# Learning a Helical Interface, One Change at a Time

The target is DUF4806 domain-containing protein, from Calyptratae.

Target sequence: MKSGVICLLQKRLLQRVGGKDVTCFIKMAIKTVISDELAVNLTWRGTSEKPSIQQFSIINLIADLSHLNYKTASVFDINRVCQQHFLHAKNRVNRKLKTVNH

Starting binder sequence: DEESDREFIKEALEELQEIIELISQADGNSPFDKEKVEELRDAAEEIGKAYDSGGSVDKLFEQFKKAAQLLFEISAKPLIAEEEQ

Predicted complex (target, then binder):
Amino acid sequence: MKSGVICLLQKRLLQRVGGKDVTCFIKMAIKTVISDELAVNLTWRGTSEKPSIQQFSIINLIADLSHLNYKTASVFDINRVCQQHFLHAKNRVNRKLKTVNH
Amino acid sequence: DEESDREFIKEALEELQEIIELISQADGNSPFDKEKVEELRDAAEEIGKAYDSGGSVDKLFEQFKKAAQLLFEISAKPLIAEEEQ
């Protein structure tokens, strides 16, 4: 069985994500499918130690929705927001692990 | 619209259950994290219970978010783990 219905489900889940601008949308959309803890193990372009997120179709879906919902967003802007999201994932996980009063 | 969304959710749940059975039938050498597959099976069961009890479309979509995260994690972990060649 092709997973066409599951792909449509992902699209509908992501369409329910809001955001005041494309940057907020992309960050929330990625978090809907990819936890910060898992994101630490992914990179935008790939390294010898970490696979590229671009090999997964979900990232193309997020980019497509970004263009549909935010007509002035460029491919460059979308890619930069995605890259920064994964680049900073470890910092976000580390902040969750620290106590509030350090 | 509510009825068509509920029909879509039922179809999505059925396909999810088929996927779970396929990945569960893998040999003992399966690349899939068996604990995460069982978490996904549990999530699908919870969606089914909510669907059968007349749960709202909004609640059902929220529950599907958990399943979506588990599916991605299951697909991604084997690729991350293979960097130790």
């Amino acid at each position: 069985m092709k997973s066409g219905v599951i792909c449509l489900l992902q699209k509908r889940l992501l369409q329910r994500v809001g955001g005041k601008d494309v940057t907020c949308f992309i960050k929330m959309a990625i978090k809907t499918v990819i936890s910060d803890e898992l994101a630490v193990n992914l990179t935008w372009r790939g390294t010898s130690e970490k696979p590229s997120i671009q090999q997964f179709s979900i990232i193309n879906l997020i980019a497509d929705l970004s263009h549909l919902n935010y007509k002035t967003a460029s491919v460059f802007d979308i890619n930069r927001v995605c890259q920064q999201h994964f680049l900073h994932a470890k910092n976000r996980v580390n902040r969750k692990l620290k106590t509030v009063n350090h | 619209d509510e009825e068509s969304d509920r029909e879509f959710i039922k179809e999505a749940l059925e396909e999810l259950q088929e996927i779970i059975e396929l990945i569960s039938q893998a040999d003992g050498n399966s690349p899939f994290d068996k604990e995460k597959v069982e978490e996904l099976r549990d999530a699908a069961e919870e969606i089914g219970k909510a669907y059968d009890s007349g749960g709202s479309v909004d609640k059902l979509f929220e529950q599907f978010k958990k399943a979506a995260q588990l599916l991605f994690e299951i697909s991604a972990k084997p690729l991350i783990a293979e960097e130790e060649q």

No structure or binding outcome below was measured in a laboratory; all of them are computed.

## 1. D5E

Problem: The starting binder is the first parent sequence. Position 5, near the beginning of the binder's helix 1, holds an aspartate. D5E keeps the negative charge and lengthens the side chain by one carbon. Does the extra reach matter?

Solution: The predicted effect is close to nil, so the parent sequence stays as it is. D5 forms a salt bridge with the target's R12 in the model, and E5 forms the same one. The likely reason is that the charge does the work here, and both residues carry it.

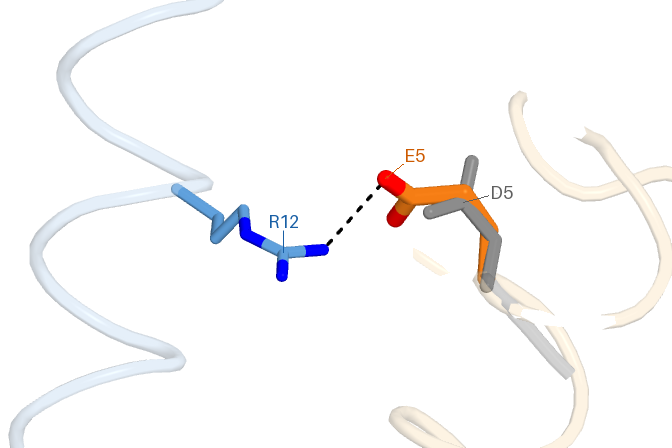
Close-up of D5E beside the target's R12, with the old side chain in gray, the new one in orange and the target's residues in blue. Here and below, any dashes link polar atoms that lie close in one sampled model; some don't hold up in repeat predictions, and the text doesn't count them.

## 2. A76V

Problem: Position 76 lies in the later part of the binder's helix 3, where the parent sequence has a small alanine. A76V adds a little greasy bulk. Is there a use for it?

Solution: A76V is predicted to improve binding, and it is carried forward into the parent sequence. Both the old alanine and the new valine rest against the target's F56, so the list of partners doesn't change. Valine's larger nonpolar surface probably covers that aromatic ring better. Because this change was made alone, the predicted gain belongs to it.

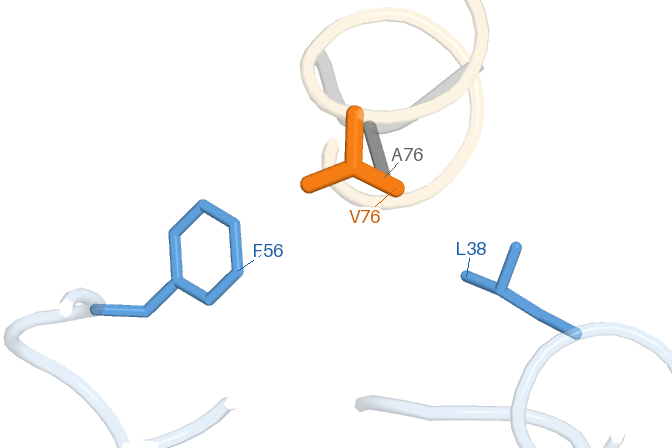
Close-up of A76V, with the target's L38 and F56.

## 3. F61Q and K65T

Problem: Two changes fall one helical turn apart on helix 3 of the binder. F61Q replaces an aromatic ring with a polar amide, and K65T replaces a long charged chain with a short polar one. How does the interface respond?

Solution: The pair is predicted to impair binding, and neither change is kept. F61 had lain against the target's L9, R12, L13 and R16, while Q61 holds no lasting contact. T65 still touches T32, as K65 did. Elsewhere, the binder's I19 and L71 pick up contacts with V5 and I6, but F8 lets go of L8 and L9. Losing the large nonpolar ring at 61 is a plausible cause, though the trial can't separate the two changes.

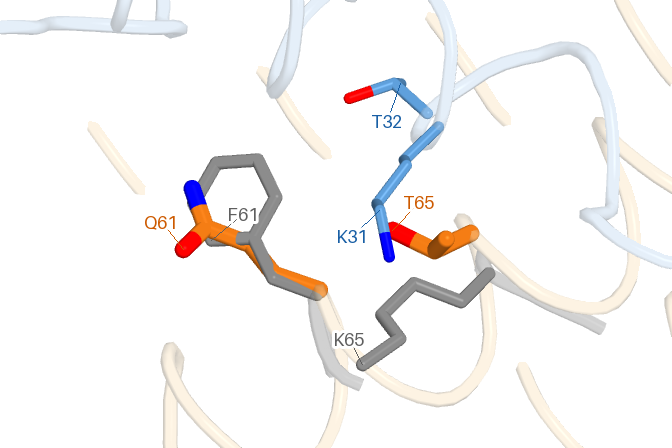
Close-up of F61Q and K65T, with the old binder laid onto the new pose and the target's K31 and T32 drawn.

## 4. F8E

Problem: F8 sits in the first turns of helix 1. F8E exchanges its aromatic ring for a negative charge, on a helix that already has many acids. Is a charge a fair trade for a ring?

Solution: On its own, this change has a negative predicted effect, and the parent sequence keeps F8. The phenylalanine covers the target's L8, L9 and R12. E8 gains a salt bridge with R12 but gives up both leucines, and the binder's E15 also loses its packing against V5. The new charge pair apparently doesn't repay the lost nonpolar contact.

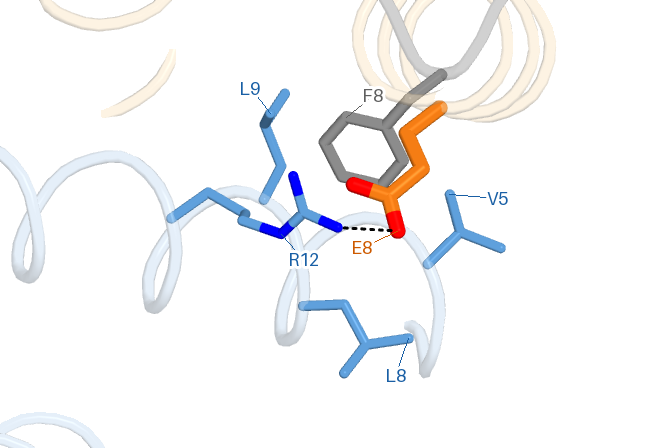
Close-up of F8E, with the target's V5, L8, L9 and R12.

## 5. E11W, L16H and Q69W

Problem: This trial puts tryptophan at position 11 and histidine at position 16, both on helix 1, and a second tryptophan at position 69 on helix 3. Can the interface take two of the largest side chains at once?

Solution: Binding is predicted to suffer badly, and all three changes are dropped. The contacts alone wouldn't suggest it. W11 reaches L8, H16 reaches L9, and W69 keeps a hydrogen bond to the target's backbone while spreading over V33, I34 and S35. On the other side, E15 loses its hydrogen bond to the backbone of V5, and F61 loses L9. Crowding from the added bulk is one possible reason, but no single change can be blamed.

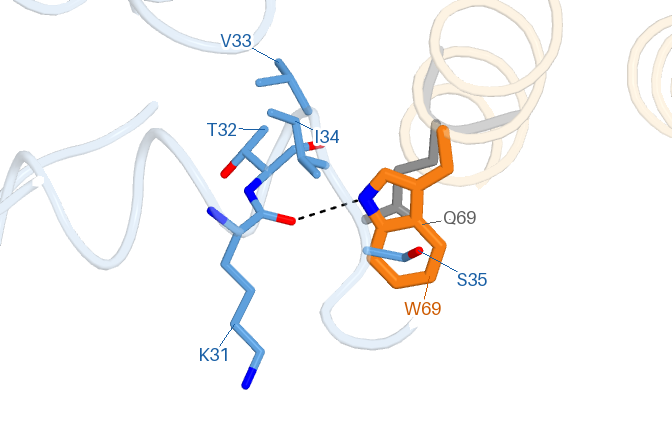
Close-up of Q69W, with the target's K31, T32, V33, I34 and S35.

## 6. D5E, F8E and A12I

Problem: Two changes seen earlier, D5E and F8E, now arrive together with A12I, which enlarges a small residue one turn further along helix 1. Does the company alter the result?

Solution: This time the predicted effect is positive, and all three changes join the parent sequence. The binder settles into a shifted position. E5 now pairs with R16, E8 forms a salt bridge with R12, and I12 covers L8, L9 and R12, where A12 had made only slight contact with V5 and I6. I12 may supply the nonpolar cover that F8 used to give, leaving the two acids to meet the arginines. That is an inference, since A12I was never tried alone.

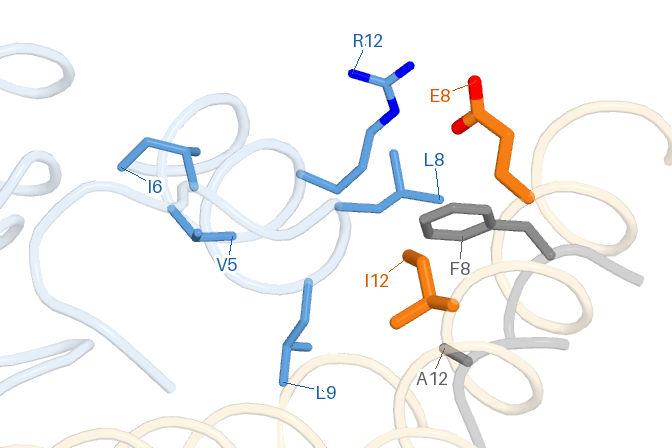
Close-up of F8E and A12I, with the target's V5, I6, L8, L9 and R12.

## 7. E11L, D58E and F61A

Problem: E11L puts a greasy residue on helix 1. On helix 3, D58E lengthens an acid and F61A cuts an aromatic ring down to a methyl group. What does the combination do?

Solution: It is predicted to impair binding severely, so the parent sequence is unchanged. L11 finds no stable partner on the target. D58 had a salt bridge with R16, which E58 only grazes. F61 had covered R12 and R16, and A61 keeps R16 alone. The binder's I12 also loses L8. Less nonpolar surface at 61 and a lost charge pair would both fit the result, but their shares are unknown.

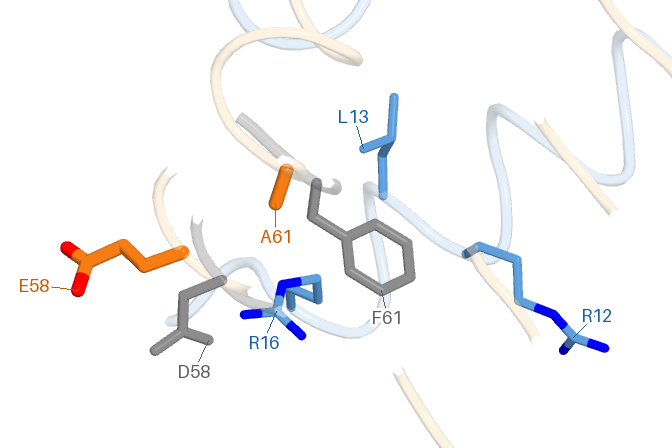
Close-up of F61A and D58E, with the target's R12, L13 and R16.

## 8. F32I, K65L, A68G and E73Q

Problem: One change falls on helix 2, F32I. The other three are on helix 3: K65L removes a charge, A68G removes a methyl group, and E73Q neutralizes an acid. Does the binder still dock?

Solution: The predicted effect is strongly negative, and none of the four is kept. In the parent sequence, K65 lies on T32, A68 on L9 and E73 on L38, while F32 comes only near M1 and K2. With the changes in place, the model can't place the binder reliably, so the new contacts can't be read. Glycine tends to loosen helices, which may contribute, but nothing here isolates it.

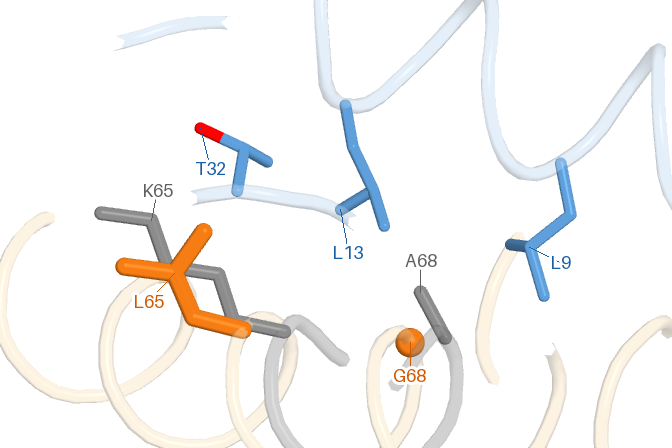
Close-up of A68G and K65L, with the target's L9, L13 and T32.

## 9. I12W

Problem: Position 12 now holds an isoleucine. I12W keeps the site nonpolar but makes it much larger and aromatic. Is bigger better?

Solution: No: this single change is predicted to impair binding by a wide margin, and I12 stays. The isoleucine touches the target's L8, L9 and R12. W12 still touches L9 and R12 but loses L8. The drop looks large for one lost contact, so the contacts explain it only in part. Tryptophan may simply be too bulky for this part of the interface.

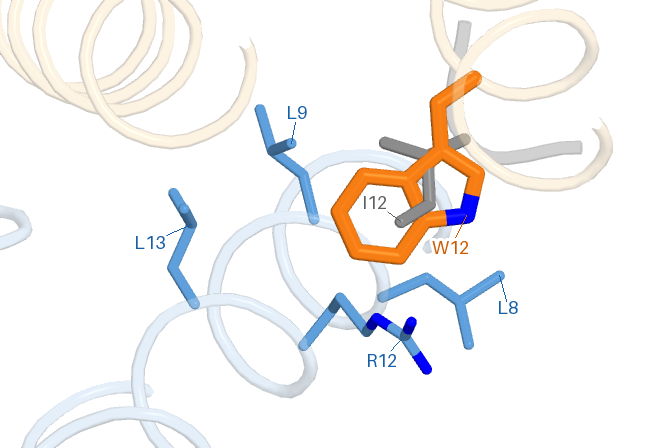
Close-up of I12W, with the target's L8, L9, R12 and L13.

## 10. E15L, S24T, A43K and F64L

Problem: E15L turns an acid on helix 1 into a greasy residue, and F64L replaces a ring on helix 3 with a smaller nonpolar side chain. S24T and A43K fall at positions that don't touch the target. Where does the balance land?

Solution: The model sees no real difference, and the parent sequence carries on without these changes. E15 had bonded to the backbone of L8 and L9. L15 gives that up and packs against V5, L8 and L9 instead. F64 had covered L9 and L13, whereas L64 only brushes L13. A gain at one site may be offsetting a loss at the other, though the trial doesn't prove it.

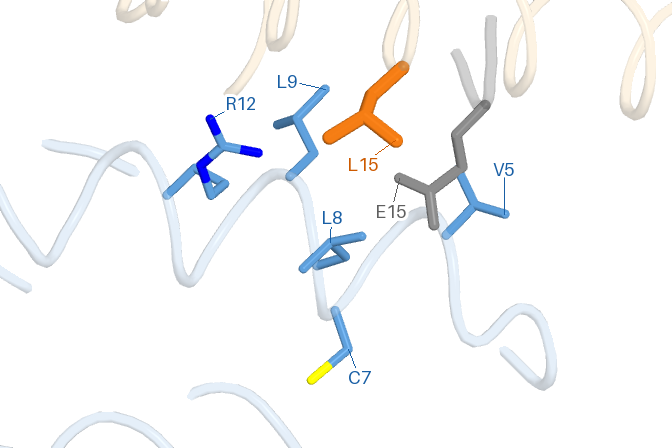
Close-up of E15L, with the target's V5, C7, L8, L9 and R12.

## 11. Q69K, F72M, L79A and I80R

Problem: Four changes run down helix 3. Q69K adds a positive charge, F72M trades a ring for a flexible chain, L79A shrinks a greasy residue, and I80R replaces one with a charge. Can this end of the helix be remade?

Solution: Together they are predicted to impair binding, and the parent sequence keeps its residues. K69 still packs on T32 and V33. M72 holds I34 and F56 but loses V33, L38, I53 and I58. L79 had touched F56, and I80 had touched N41 and P51; their replacements touch nothing lastingly. The nonpolar cover lost at 79 and 80 is a reasonable suspect.

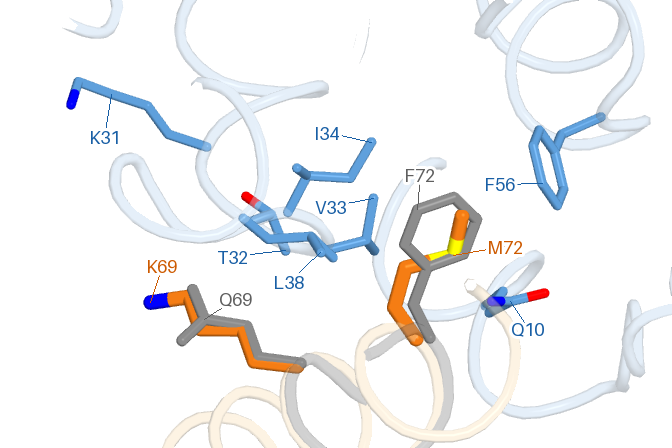
Close-up of F72M and Q69K, with the target's Q10, K31, T32, V33, I34, L38 and F56.

## 12. A68F

Problem: Position 68, in the middle of helix 3, holds a small alanine. A68F fills the spot with an aromatic ring. Is there room?

Solution: Apparently not, as the change is predicted to be highly damaging, and A68 remains. F68 actually touches more of the target than alanine did, reaching L13 as well as L9. Its neighbors pay for it: I12 loses L8, and F64 loses L9. The ring probably pushes other side chains out of good positions.

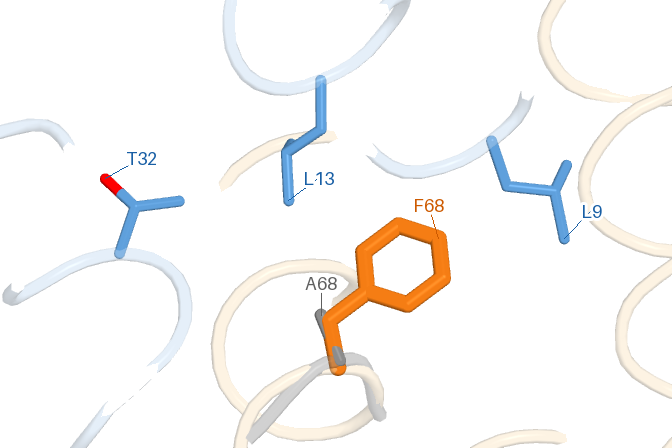
Close-up of A68F, with the target's L9, L13 and T32.

## 13. F64L and K65R

Problem: F64L returns, now beside K65R, which swaps one positively charged residue for another. Both lie on helix 3. What does the pair do?

Solution: The predicted effect is negative, and the parent sequence keeps F64 and K65. R65 rests on T32 just as K65 did. L64, however, barely reaches L13, where F64 covered both L9 and L13. On helix 1, E8 loses its salt bridge with R12, while E11 and E15 gain one. The smaller side chain at 64 is the likelier weakness, though it isn't tested alone.

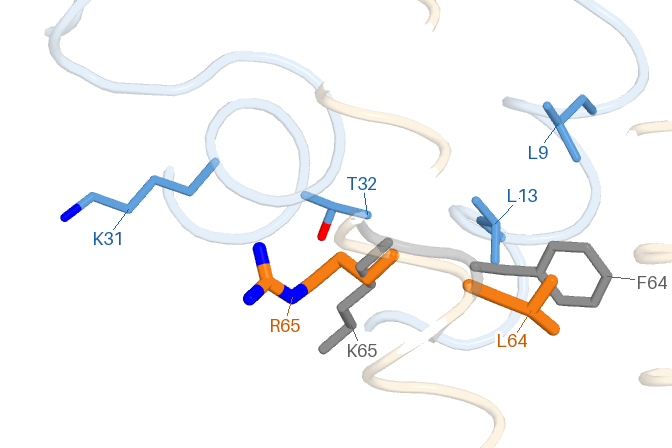
Close-up of K65R and F64L, with the target's L9, L13, K31 and T32.

## 14. E15L and E83M

Problem: E15L is back, this time with E83M near the end of helix 3. Both changes replace an acid with a nonpolar side chain. Does the interface want more grease?

Solution: The pair is predicted to improve binding, and both changes enter the parent sequence. L15 packs on L8 and L9, in place of E15's hydrogen bonds to their backbone. M83 covers E49, K50 and P51, where E83 had no lasting contact. I19 also gains I6, although I12 exchanges L8 and L9 for L13. Added nonpolar contact at both sites fits the gain, whose division between them is unknown.

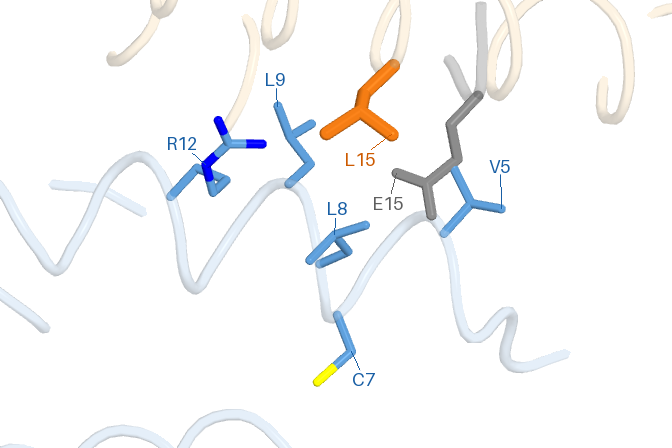
Close-up of E15L, with the target's V5, C7, L8, L9 and R12.

## 15. Q69K, F72M, E73K and P78G

Problem: Q69K and F72M reappear without the changes at 79 and 80. With them come E73K, a reversal of charge, and P78G, at a position away from the target. Do they fare differently now?

Solution: They come out level with the parent sequence in the prediction, so nothing is carried forward. K69 packs on T32 and V33 but loses Q69's hydrogen bond to the backbone of K31. M72 keeps V33 and I34, gains F56, and loses L38, I53 and I58. K73 now packs on L38. These gains and losses may roughly cancel.

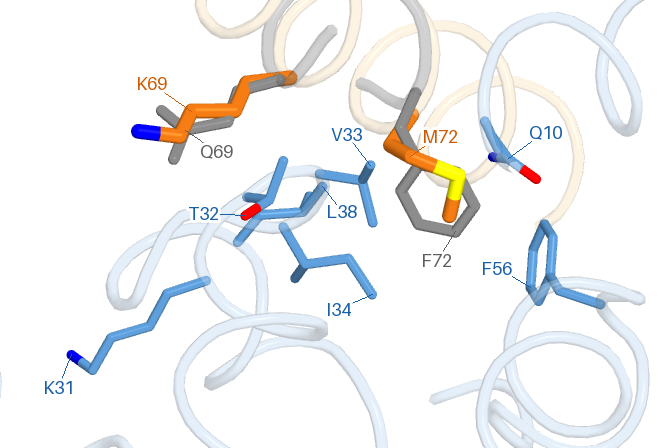
Close-up of F72M and Q69K, with the target's Q10, K31, T32, V33, I34, L38 and F56.

## 16. I12D, K65W, L71Y and S75I

Problem: I12D puts a charge at a greasy site on helix 1. On helix 3, K65W and S75I add nonpolar bulk, and L71Y adds a ring with a hydroxyl. Can the complex absorb all four?

Solution: The prediction is a large loss, and the parent sequence stands. Before the changes, I12 packs on R12 and L13, K65 on T32, and L71 on I6. Afterwards the model gives no trustworthy placement, so new contacts can't be described. Setting a charge in place of nonpolar I12 is one plausible fault among four changes.

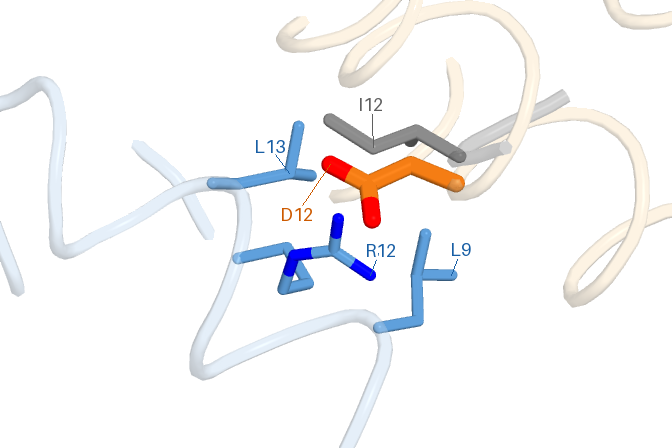
Close-up of I12D, with the variant laid onto the earlier design's pose and the target's L9, R12 and L13 drawn.

## 17. L22I, Q69A and L79F

Problem: L22I is a subtle reshaping on helix 1. On helix 3, Q69A strips a side chain back to a methyl group, and L79F enlarges a greasy residue into a ring. What follows?

Solution: Binding is predicted to weaken, and the three changes are set aside. I22 gains K2, but A69 loses the hydrogen bond to K31's backbone and the packing on V33 and S35. F79 keeps F56 and loses P51, while V76 loses L38. Alanine is probably too short to serve position 69, though L79F may share the blame.

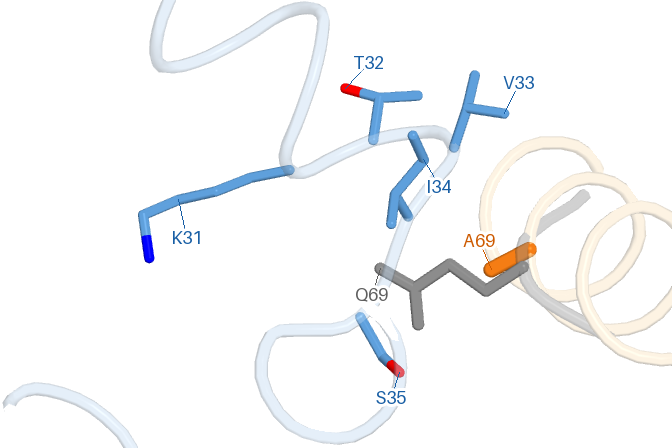
Close-up of Q69A, with the target's K31, T32, V33, I34 and S35.

## 18. K65R, Q69K, F72M and S75Q

Problem: Three familiar changes, K65R, Q69K and F72M, are joined by S75Q, which lengthens a polar residue. All lie on helix 3. Does this grouping behave like the earlier ones?

Solution: It is predicted to improve binding, and all four changes are carried forward. R65 keeps T32, K69 packs on T32 and V33, and M72 packs on I34, L38 and F56. Q75 comes near M1, I6, Q10 and F56 without settling on any. Nearby, A68 gains V33, V76 gains L42, and M83 gains S48. These added contacts fit the gain, but no one change can claim it.

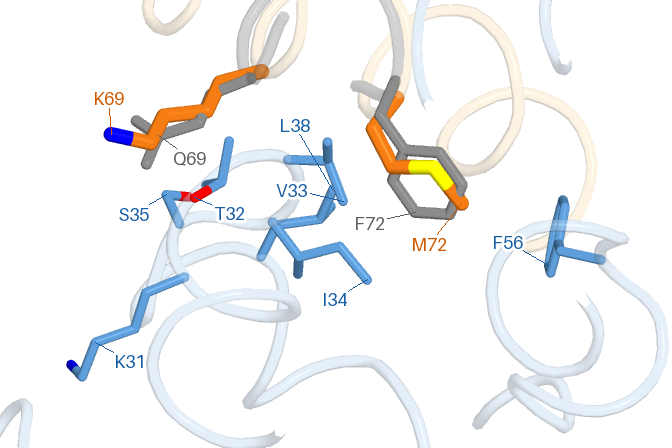
Close-up of F72M and Q69K, with the target's K31, T32, V33, I34, S35, L38 and F56.

## The final design

The parent sequence after trial 18 is the overall best, and it is predicted to bind far better than the starting binder.

Final binder sequence: DEESEREEIKEILELLQEIIELISQADGNSPFDKEKVEELRDAAEEIGKAYDSGGSVDKLFEQFRKAAKLLMEIQVKPLIAEMEQ

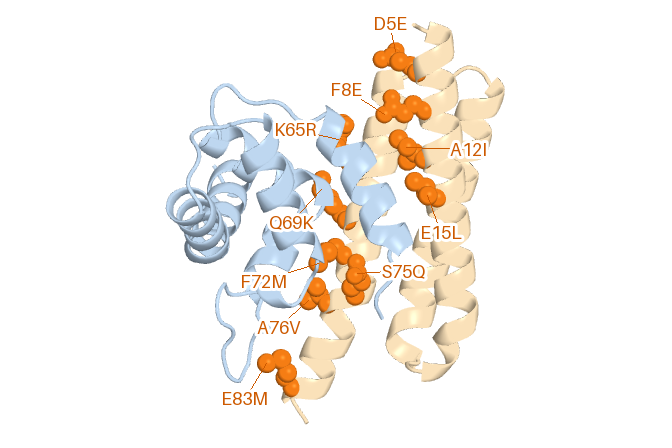
The whole final complex, with the target in pale blue, the binder in pale orange, and the side chains that differ from the start shown as orange spheres.

## What this target wants from a binder

The predictions favor two binder helices that lay nonpolar side chains on the target and place charges at its arginines. On helix 1, positions 12, 15 and 19 face V5, I6, L8, L9, R12 and L13. Position 12 favors a mid-sized greasy residue: tryptophan alone is predicted to do great harm, and aspartate appears only in a failing group. Leucine at 15 looks useful, though it was never isolated. Acids at 5 and 11 pair with R16 and R12 in the final model. Glutamate at 8 is predicted to hurt alone and is favored only alongside I12 and E5.

On helix 3, F61 and F64 cover the region around L13, and every trial that cut either one down failed to improve the prediction. Position 68 should stay small, since phenylalanine alone is predicted to be very costly. Position 69 seems to suit a long polar or charged chain; lysine's results vary with its companions, as do those of methionine at 72. Valine at 76 is the clearest single gain, resting on F56. Leucine at 79, isoleucine at 80 and methionine at 83 extend the nonpolar cover toward P51.

The predictions advise against oversized rings in filled spots, and against trading nonpolar contact for charge unless something nearby restores the cover.